The starting design was a helical minibinder of 77 residues, modelled against a NUDIX hydrolase from Cyanophyceae.

Target sequence: MPIQVAIAILCQDNQFLMQLRDNIPEIIYPGHWAFFGGHLELEEPPAAAVRRELAEEIGHVPSQLSLFKSYDDDHVIRHVFYAPLTVSIDALELNEGWDMGFFTLEDVHRGDRYSERAGKVCPLGALHQQILLDFWEHNRLLG

Starting design: SRREQKYRLTLVAFPAYLAYDYYLRYGPDDPDYRYYLREMREAPAFREALRYARGFGVKVRSYRDLAEYLYYWKLAQ

A model of the two together, with the target as the first chain:
Amino acid sequence: MPIQVAIAILCQDNQFLMQLRDNIPEIIYPGHWAFFGGHLELEEPPAAAVRRELAEEIGHVPSQLSLFKSYDDDHVIRHVFYAPLTVSIDALELNEGWDMGFFTLEDVHRGDRYSERAGKVCPLGALHQQILLDFWEHNRLLG
Amino acid sequence: SRREQKYRLTLVAFPAYLAYDYYLRYGPDDPDYRYYLREMREAPAFREALRYARGFGVKVRSYRDLAEYLYYWKLAQ
């Protein structure tokens, strides 16, 4: 079985809610903005995994989650879901990560965003940036 | 808990990632590859990581096999 993860694009007001990863050297992309999500458990469907991860990480699971695309690079399959975020960020609980915040499209193109918790501008990883740009291009007709 | 397990696995995956990265770039005789492969093997949660990989059906026949699995496991996060 290839390694599989499920991640979520959470949309509100044409912006994307992202997580700032903890700034510790042992994790991948420390101190970078990234999607919420995580690894599938054994025999776990991707949709179940993304719902489980959202419940754990922000204490909220959107009622509608749709698969956007599965990115397969022969070693890892990344199942990318999207959902409208219909609650205020104030209703969320950040249970994992250093910070969370909304990216505008300009922020996505620039590839970084200021974090109040970190007290500095933090980068968006190139892979995550590309996934957001792919999503925006695919869904520009919705808005 | 799943979060505690993920953290323990991450501590094994850290040296594993470095080992496999050096292996890919410089080959099996590279001293940094050998050093970090030893670090992976000696990590407190090494046996837990081995069981985790095997639970997904990964055939681990060498320390390099586990390092390769954990390399991609770490990249997937």

The binder met the target mainly through its first and fourth helices. On helix 1, R2 and K6 paired with target glutamates, while T10, L11, F14 and Y17 lay along the target loop from P25 to I28. Helix 4 brought Y69 and residues 72 to 76 against the target's I3, H39, H75, V76, R78 and that same loop. Helix 3 contributed F56, beside target E41 and L42. All the structures and binding outcomes described here are predictions, with no experimental measurements behind them.

The first design carried L11W, replacing a helix 1 leucine that rested against target E26. Predicted affinity was lower than for the starting design. The tryptophan still touched E26, but the binder's neighbouring T10 lost contact with target I27. The larger ring may have nudged the helix away from the loop without gaining a partner.

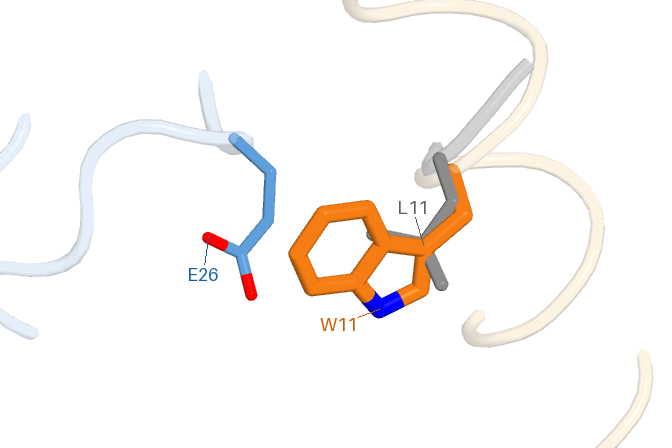
L11W beside target E26, with the old side chain in gray, the new one in orange and target residues in blue. Here and below, any dashes link polar atoms that lie close in one sampled model; a bond that most other predictions lack is treated as absent in the text.

F56H changed the helix 3 phenylalanine that lay against target E41 and L42. This design was predicted to bind more weakly. Histidine kept L42 but lost E41, and the binder's L75 took over from K74 in touching target I28. A smaller, more polar ring probably covered this patch less well.

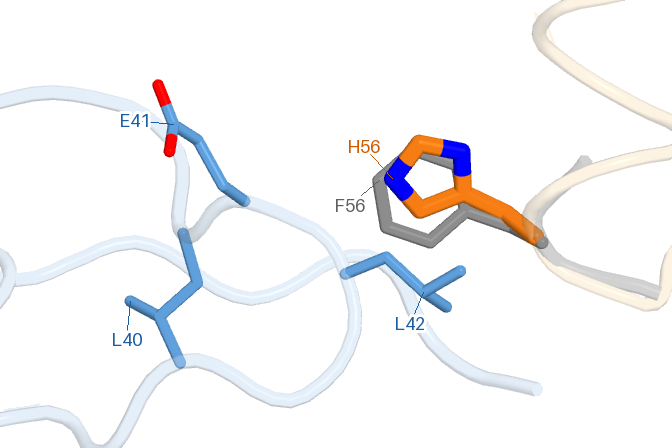
F56H with target L40, E41 and L42.

The next design combined L11M with A76L. The binder's L11 had touched target E26, and its A76 had sat against target V76. Predicted affinity decreased sharply, and the binder could no longer be placed reliably on the target. Leucine may have been too large for the alanine's space, although the two substitutions were not tested separately.

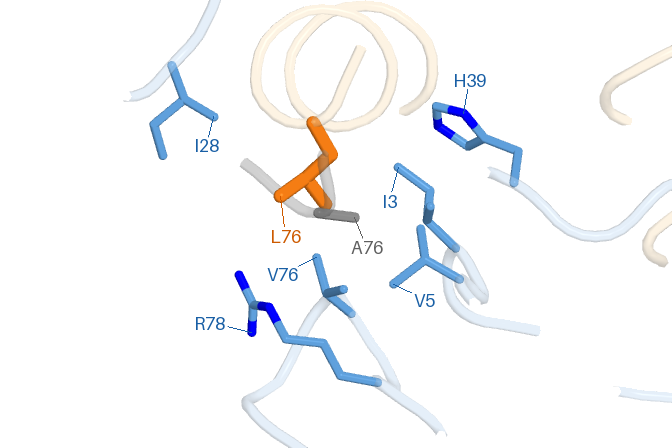
A76L among target I3, V5, I28, H39, V76 and R78.

Q5R replaced a helix 1 glutamine that had no consistent contact with the target. Predicted affinity increased. The arginine formed a salt bridge with target E41, already a partner of the binder's R2. Its length and positive charge likely let an idle position reach this acidic surface. Q5R was carried forward, and this design became the running best.

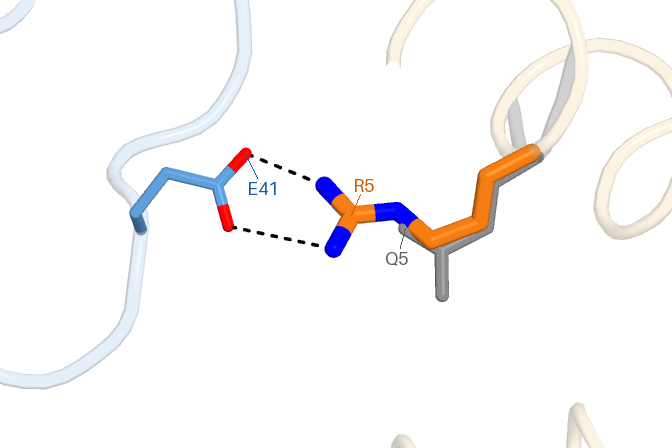
Q5R and target E41.

W73T altered a helix 4 tryptophan that lay against target H39 and hydrogen-bonded to it through both side chain and backbone. The result was a far poorer predicted binder, with no dependable binding pose. Threonine offers neither the reach nor the broad face of an indole ring, so the substitution probably removed a central anchor.

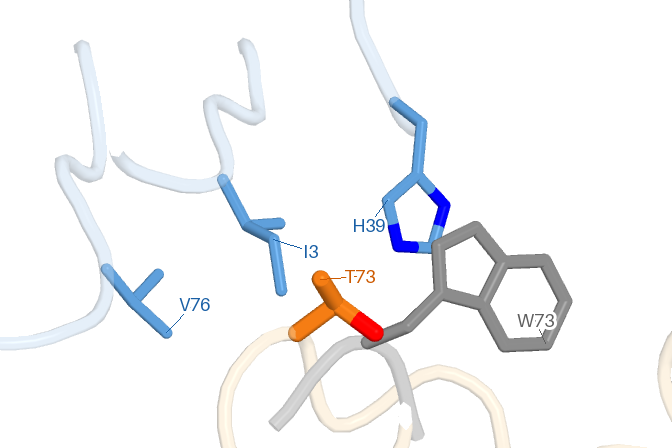
W73T, laid onto the earlier design's pose, with target I3, H39 and V76.

F56V returned to the phenylalanine covering target E41 and L42. The predicted effect was strongly negative. Valine only grazed the target's M1 and L42. Although hydrophobic, it was apparently too short to fill the space between helix 3 and the target.

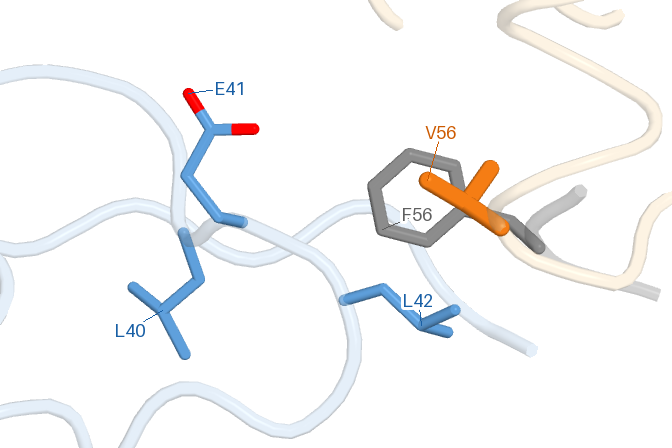
F56V near target L40, E41 and L42.

In Y72L, the residue replaced was a helix 4 tyrosine that both leaned on target H75 and hydrogen-bonded to it. Predicted affinity was much lower. Leucine stayed against H75 but could not supply the hydrogen bond, and an added contact between the binder's R3 and target N95 did not compensate. The hydroxyl, the aromatic ring or both seemed to matter.

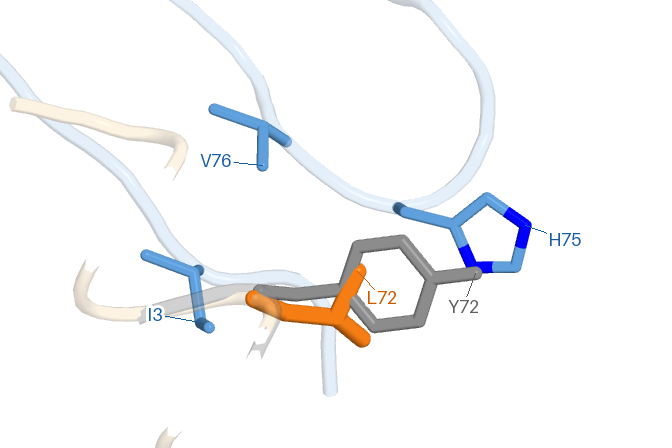
Y72L with target I3, H75 and V76.

R2Q changed an arginine that made salt bridges with target E41 and E56 while lying against the like-charged target R52. The design was predicted to bind more weakly than the running best. Glutamine hydrogen-bonded to R52 but gave up the salt bridges. Attraction to the glutamates evidently outweighed any repulsion from the nearby arginine.

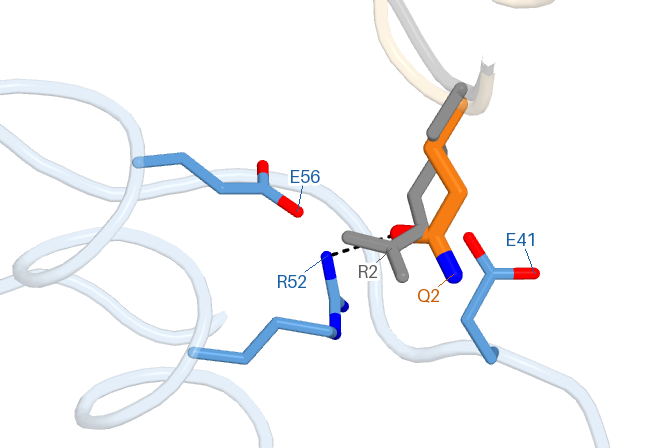
R2Q among target E41, R52 and E56.

W73L and K74R were made together on helix 4. The tryptophan had bonded to and covered target H39, while the lysine had hydrogen-bonded to the backbone of target E26 and touched I28. Predicted affinity decreased steeply, and no reliable pose emerged. Given W73T, losing the tryptophan was a plausible cause, but a contribution from K74R could not be excluded.

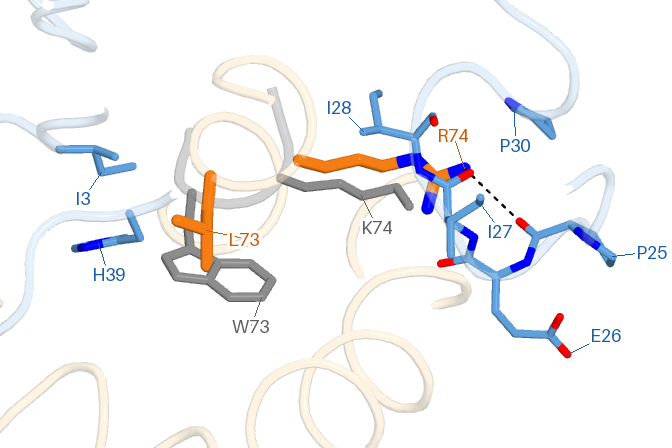
K74R and W73L with target I3, P25, E26, I27, I28, P30 and H39.

F56L put leucine in place of the ring resting on target E41 and L42. This was a much poorer predicted binder. Leucine touched only L42, and the binder's Y17 came away from target I28. Histidine had cost less than either valine or leucine, suggesting that a flat aromatic shape mattered here more than greasiness alone.

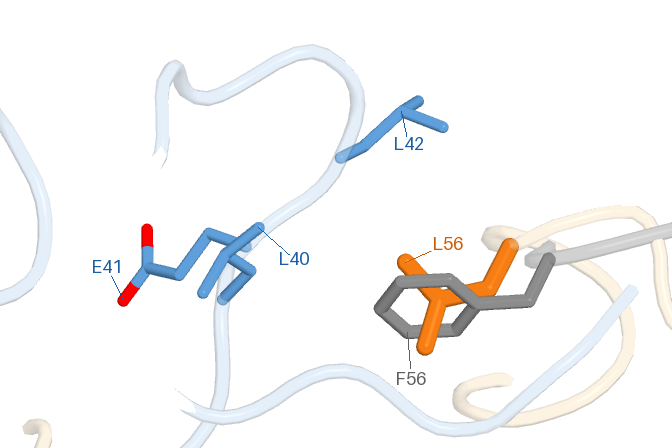
F56L beside target L40, E41 and L42.

Another design paired R3T with K74M. The binder's R3 had hydrogen-bonded to the backbone of target N95, and K74 to that of target E26, while also touching I28. The predicted effect was negative. Threonine found no lasting partner, methionine touched target I27 instead, and the binder's T10 and L11 both lost E26. Neither new side chain preserved the hydrogen bond to the target's backbone, and either loss could have contributed.

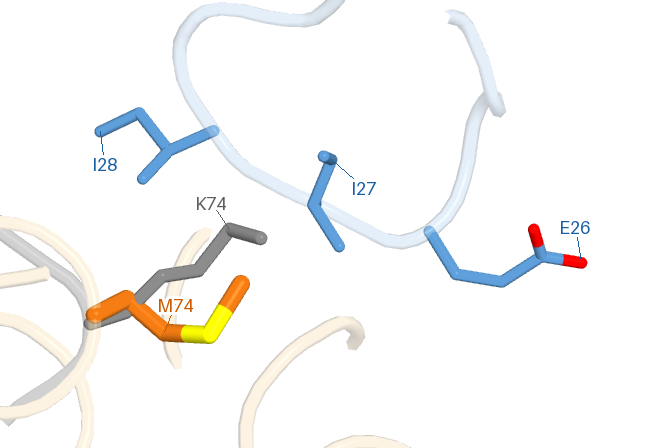
K74M with target E26, I27 and I28.

R2W and F56R replaced two binder residues that shared target E41: the arginine that also reached E56 and R52, and the phenylalanine that also touched L42. Predicted affinity was far lower. Tryptophan lay against target E53, and the new arginine formed a salt bridge with E41. That bridge apparently could not repay the loss of both the original charge pairing and the aromatic packing.

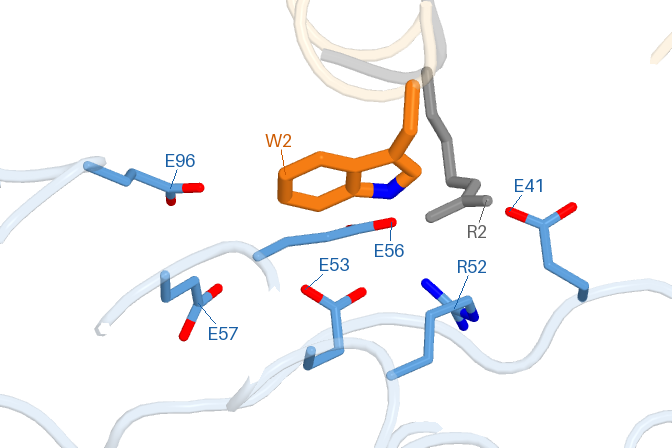
R2W among target E41, R52, E53, E56, E57 and E96.

Y7R was combined with K74W. The helix 1 tyrosine had no stable target contact, whereas the lysine bonded to the backbone of target E26 and touched I28. This design was predicted to bind much more tightly. Tryptophan kept the backbone hydrogen bond and spread across E26, I27 and I28, while R7 had no regular partner. Elsewhere, the binder's Y17 lost target I28, L75 lost its backbone hydrogen bond to target R78, and Q77 lost target H39.

An indole can donate a hydrogen bond while covering nonpolar surface, which makes W74 an attractive explanation. However, neither substitution was tried alone, and R7 could have helped through its charge or the binder's fold. Both joined Q5R in the new running best.

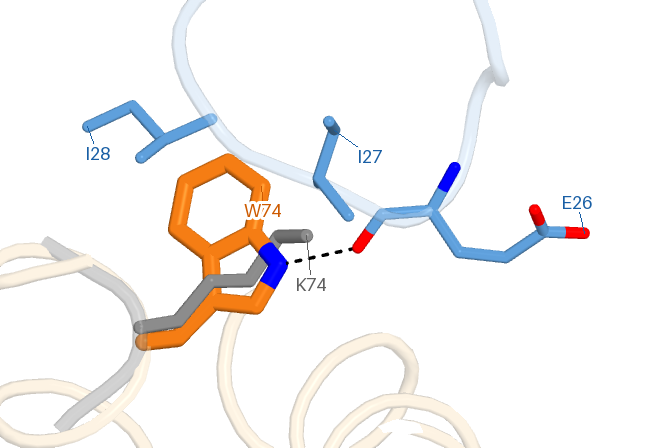
K74W against target E26, I27 and I28.

R5W and R7L replaced two helix 1 arginines, the first paired with target E41 and the second without a consistent contact. Predicted affinity decreased. Tryptophan found no stable partner, and leucine merely brushed target I24. The binder's T10 regained target I27, while R2 stopped resting on target R52. Losing the salt bridge, along with positive charge near an acidic surface, was the likely cost.

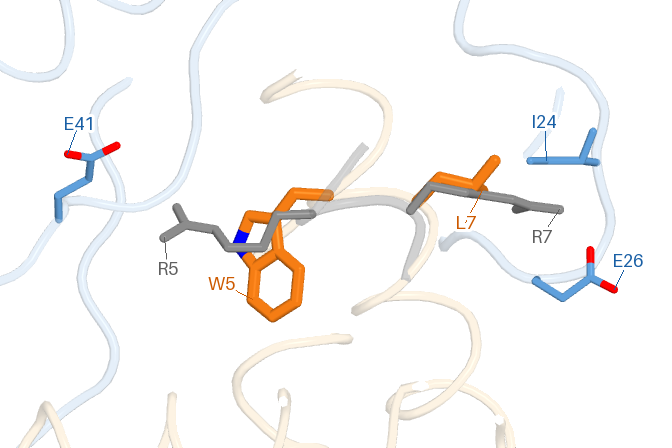
R5W and R7L with target I24, E26 and E41.

F14Y added a hydroxyl to the helix 1 ring that lay on target P25 and E26. Predicted affinity was essentially unchanged. Tyrosine made the same contacts, and its hydroxyl appeared neither to help nor to obstruct. The running best kept phenylalanine.

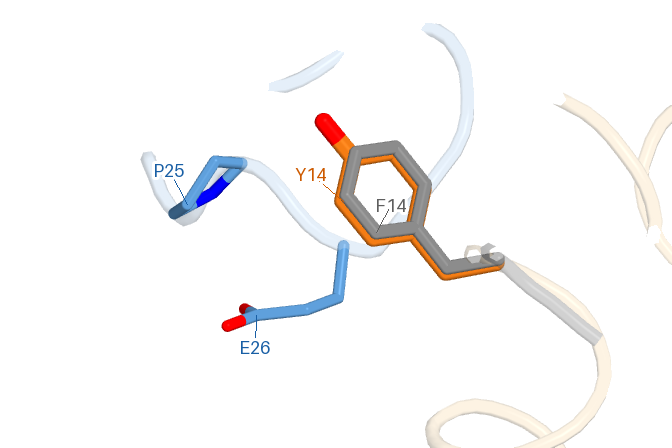
F14Y beside target P25 and E26.

W73Y came together with A76V. The binder's tryptophan was hydrogen-bonded to target H39 and now rested on both H39 and I3, while its alanine touched target V76. The predicted effect was strongly negative, and the complex had no trustworthy pose. Tyrosine may have been unable to reproduce the indole's fit, or valine may have crowded the alanine's site. Either reading agreed with the earlier designs at these positions.

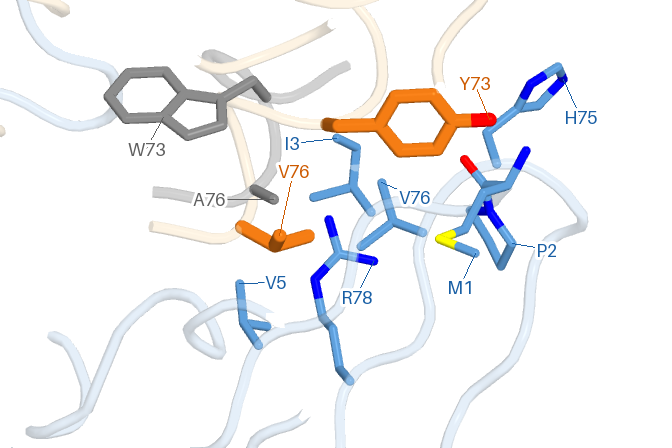
A76V and W73Y, laid onto the earlier design's pose, with target M1, P2, I3, V5, H75, V76 and R78.

F14W and L75Y enlarged the binder's phenylalanine on target P25 and E26 and a helix 4 leucine that only skimmed target I28 and R78. The design was predicted to bind far more weakly. Tryptophan kept the phenylalanine's contacts and tyrosine reached target V76, but the binder's W74 no longer packed against E26. Added bulk may have disturbed the fit around the loop, though these modest contact changes did not explain so large a drop.

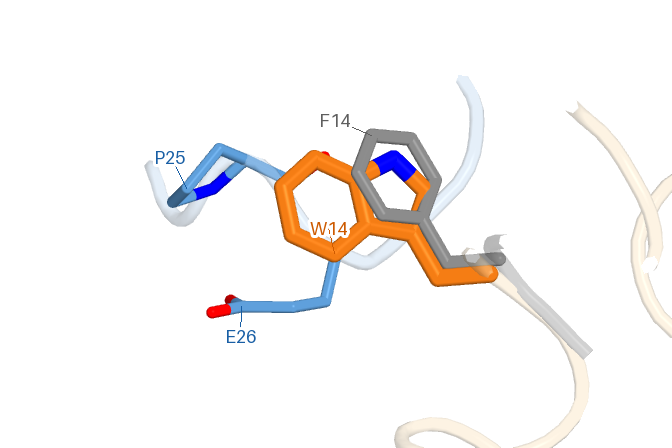
F14W with target P25 and E26.

R2Q was then paired with R5H. Both binder arginines had formed salt bridges with target E41, and R2 also engaged E56 and R52. Predicted affinity was lower. Glutamine hardly reached E41 and E56, and histidine held no lasting contact. As with R2Q alone, removing positive charge probably loosened the hold on this acidic patch.

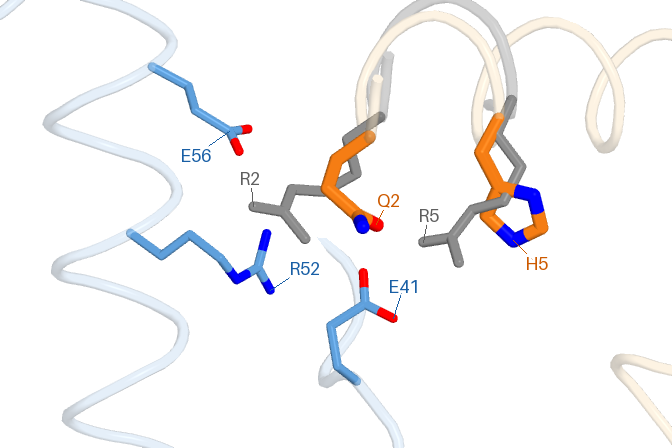
R2Q and R5H near target E41, R52 and E56.

L75M replaced the helix 4 leucine that lightly touched target I28 and R78. It made no appreciable difference to predicted affinity. Methionine settled against I28, so a flexible side chain of similar size seemed to fit without adding much. The substitution was not carried forward.

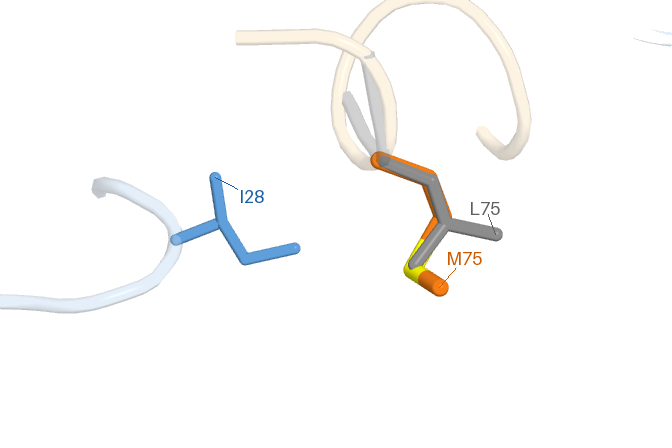
L75M and target I28.

The best design overall carried Q5R, Y7R and K74W. It was a far better predicted binder than the starting design, and its interface was modelled with confidence.

Final design: SRRERKRRLTLVAFPAYLAYDYYLRYGPDDPDYRYYLREMREAPAFREALRYARGFGVKVRSYRDLAEYLYYWWLAQ

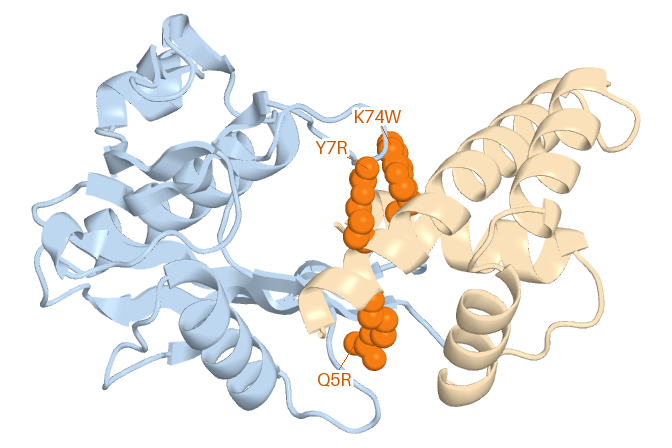
The whole final complex, with the target in pale blue, the binder in pale orange and the side chains that differ from the start as orange spheres.

Against this target, the predictions favored positive charge at the start of helix 1: arginines at binder positions 2 and 5 for target E41, with R2 also reaching E56. The binder's R3 and K6 added bonds to target N95 and E96, though neither was tested alone. The predictions also favored aromatic side chains fitted to particular patches: F56 on target E41 and L42, Y72 on H75, W73 on H39 and I3, and W74, introduced alongside R7, across E26 to I28. At binder positions 72 to 74, the preferred side chains combined broad packing with a hydrogen bond.

Position 14 accepted phenylalanine or tyrosine, and position 75 leucine or methionine. The predictions argued against replacing the arginines that face E41, exchanging F56 or Y72 for aliphatic side chains, giving up W73, or putting tryptophan at position 11. Extra bulk at positions 14, 75 and 76 also looked risky, although that evidence came only from paired substitutions.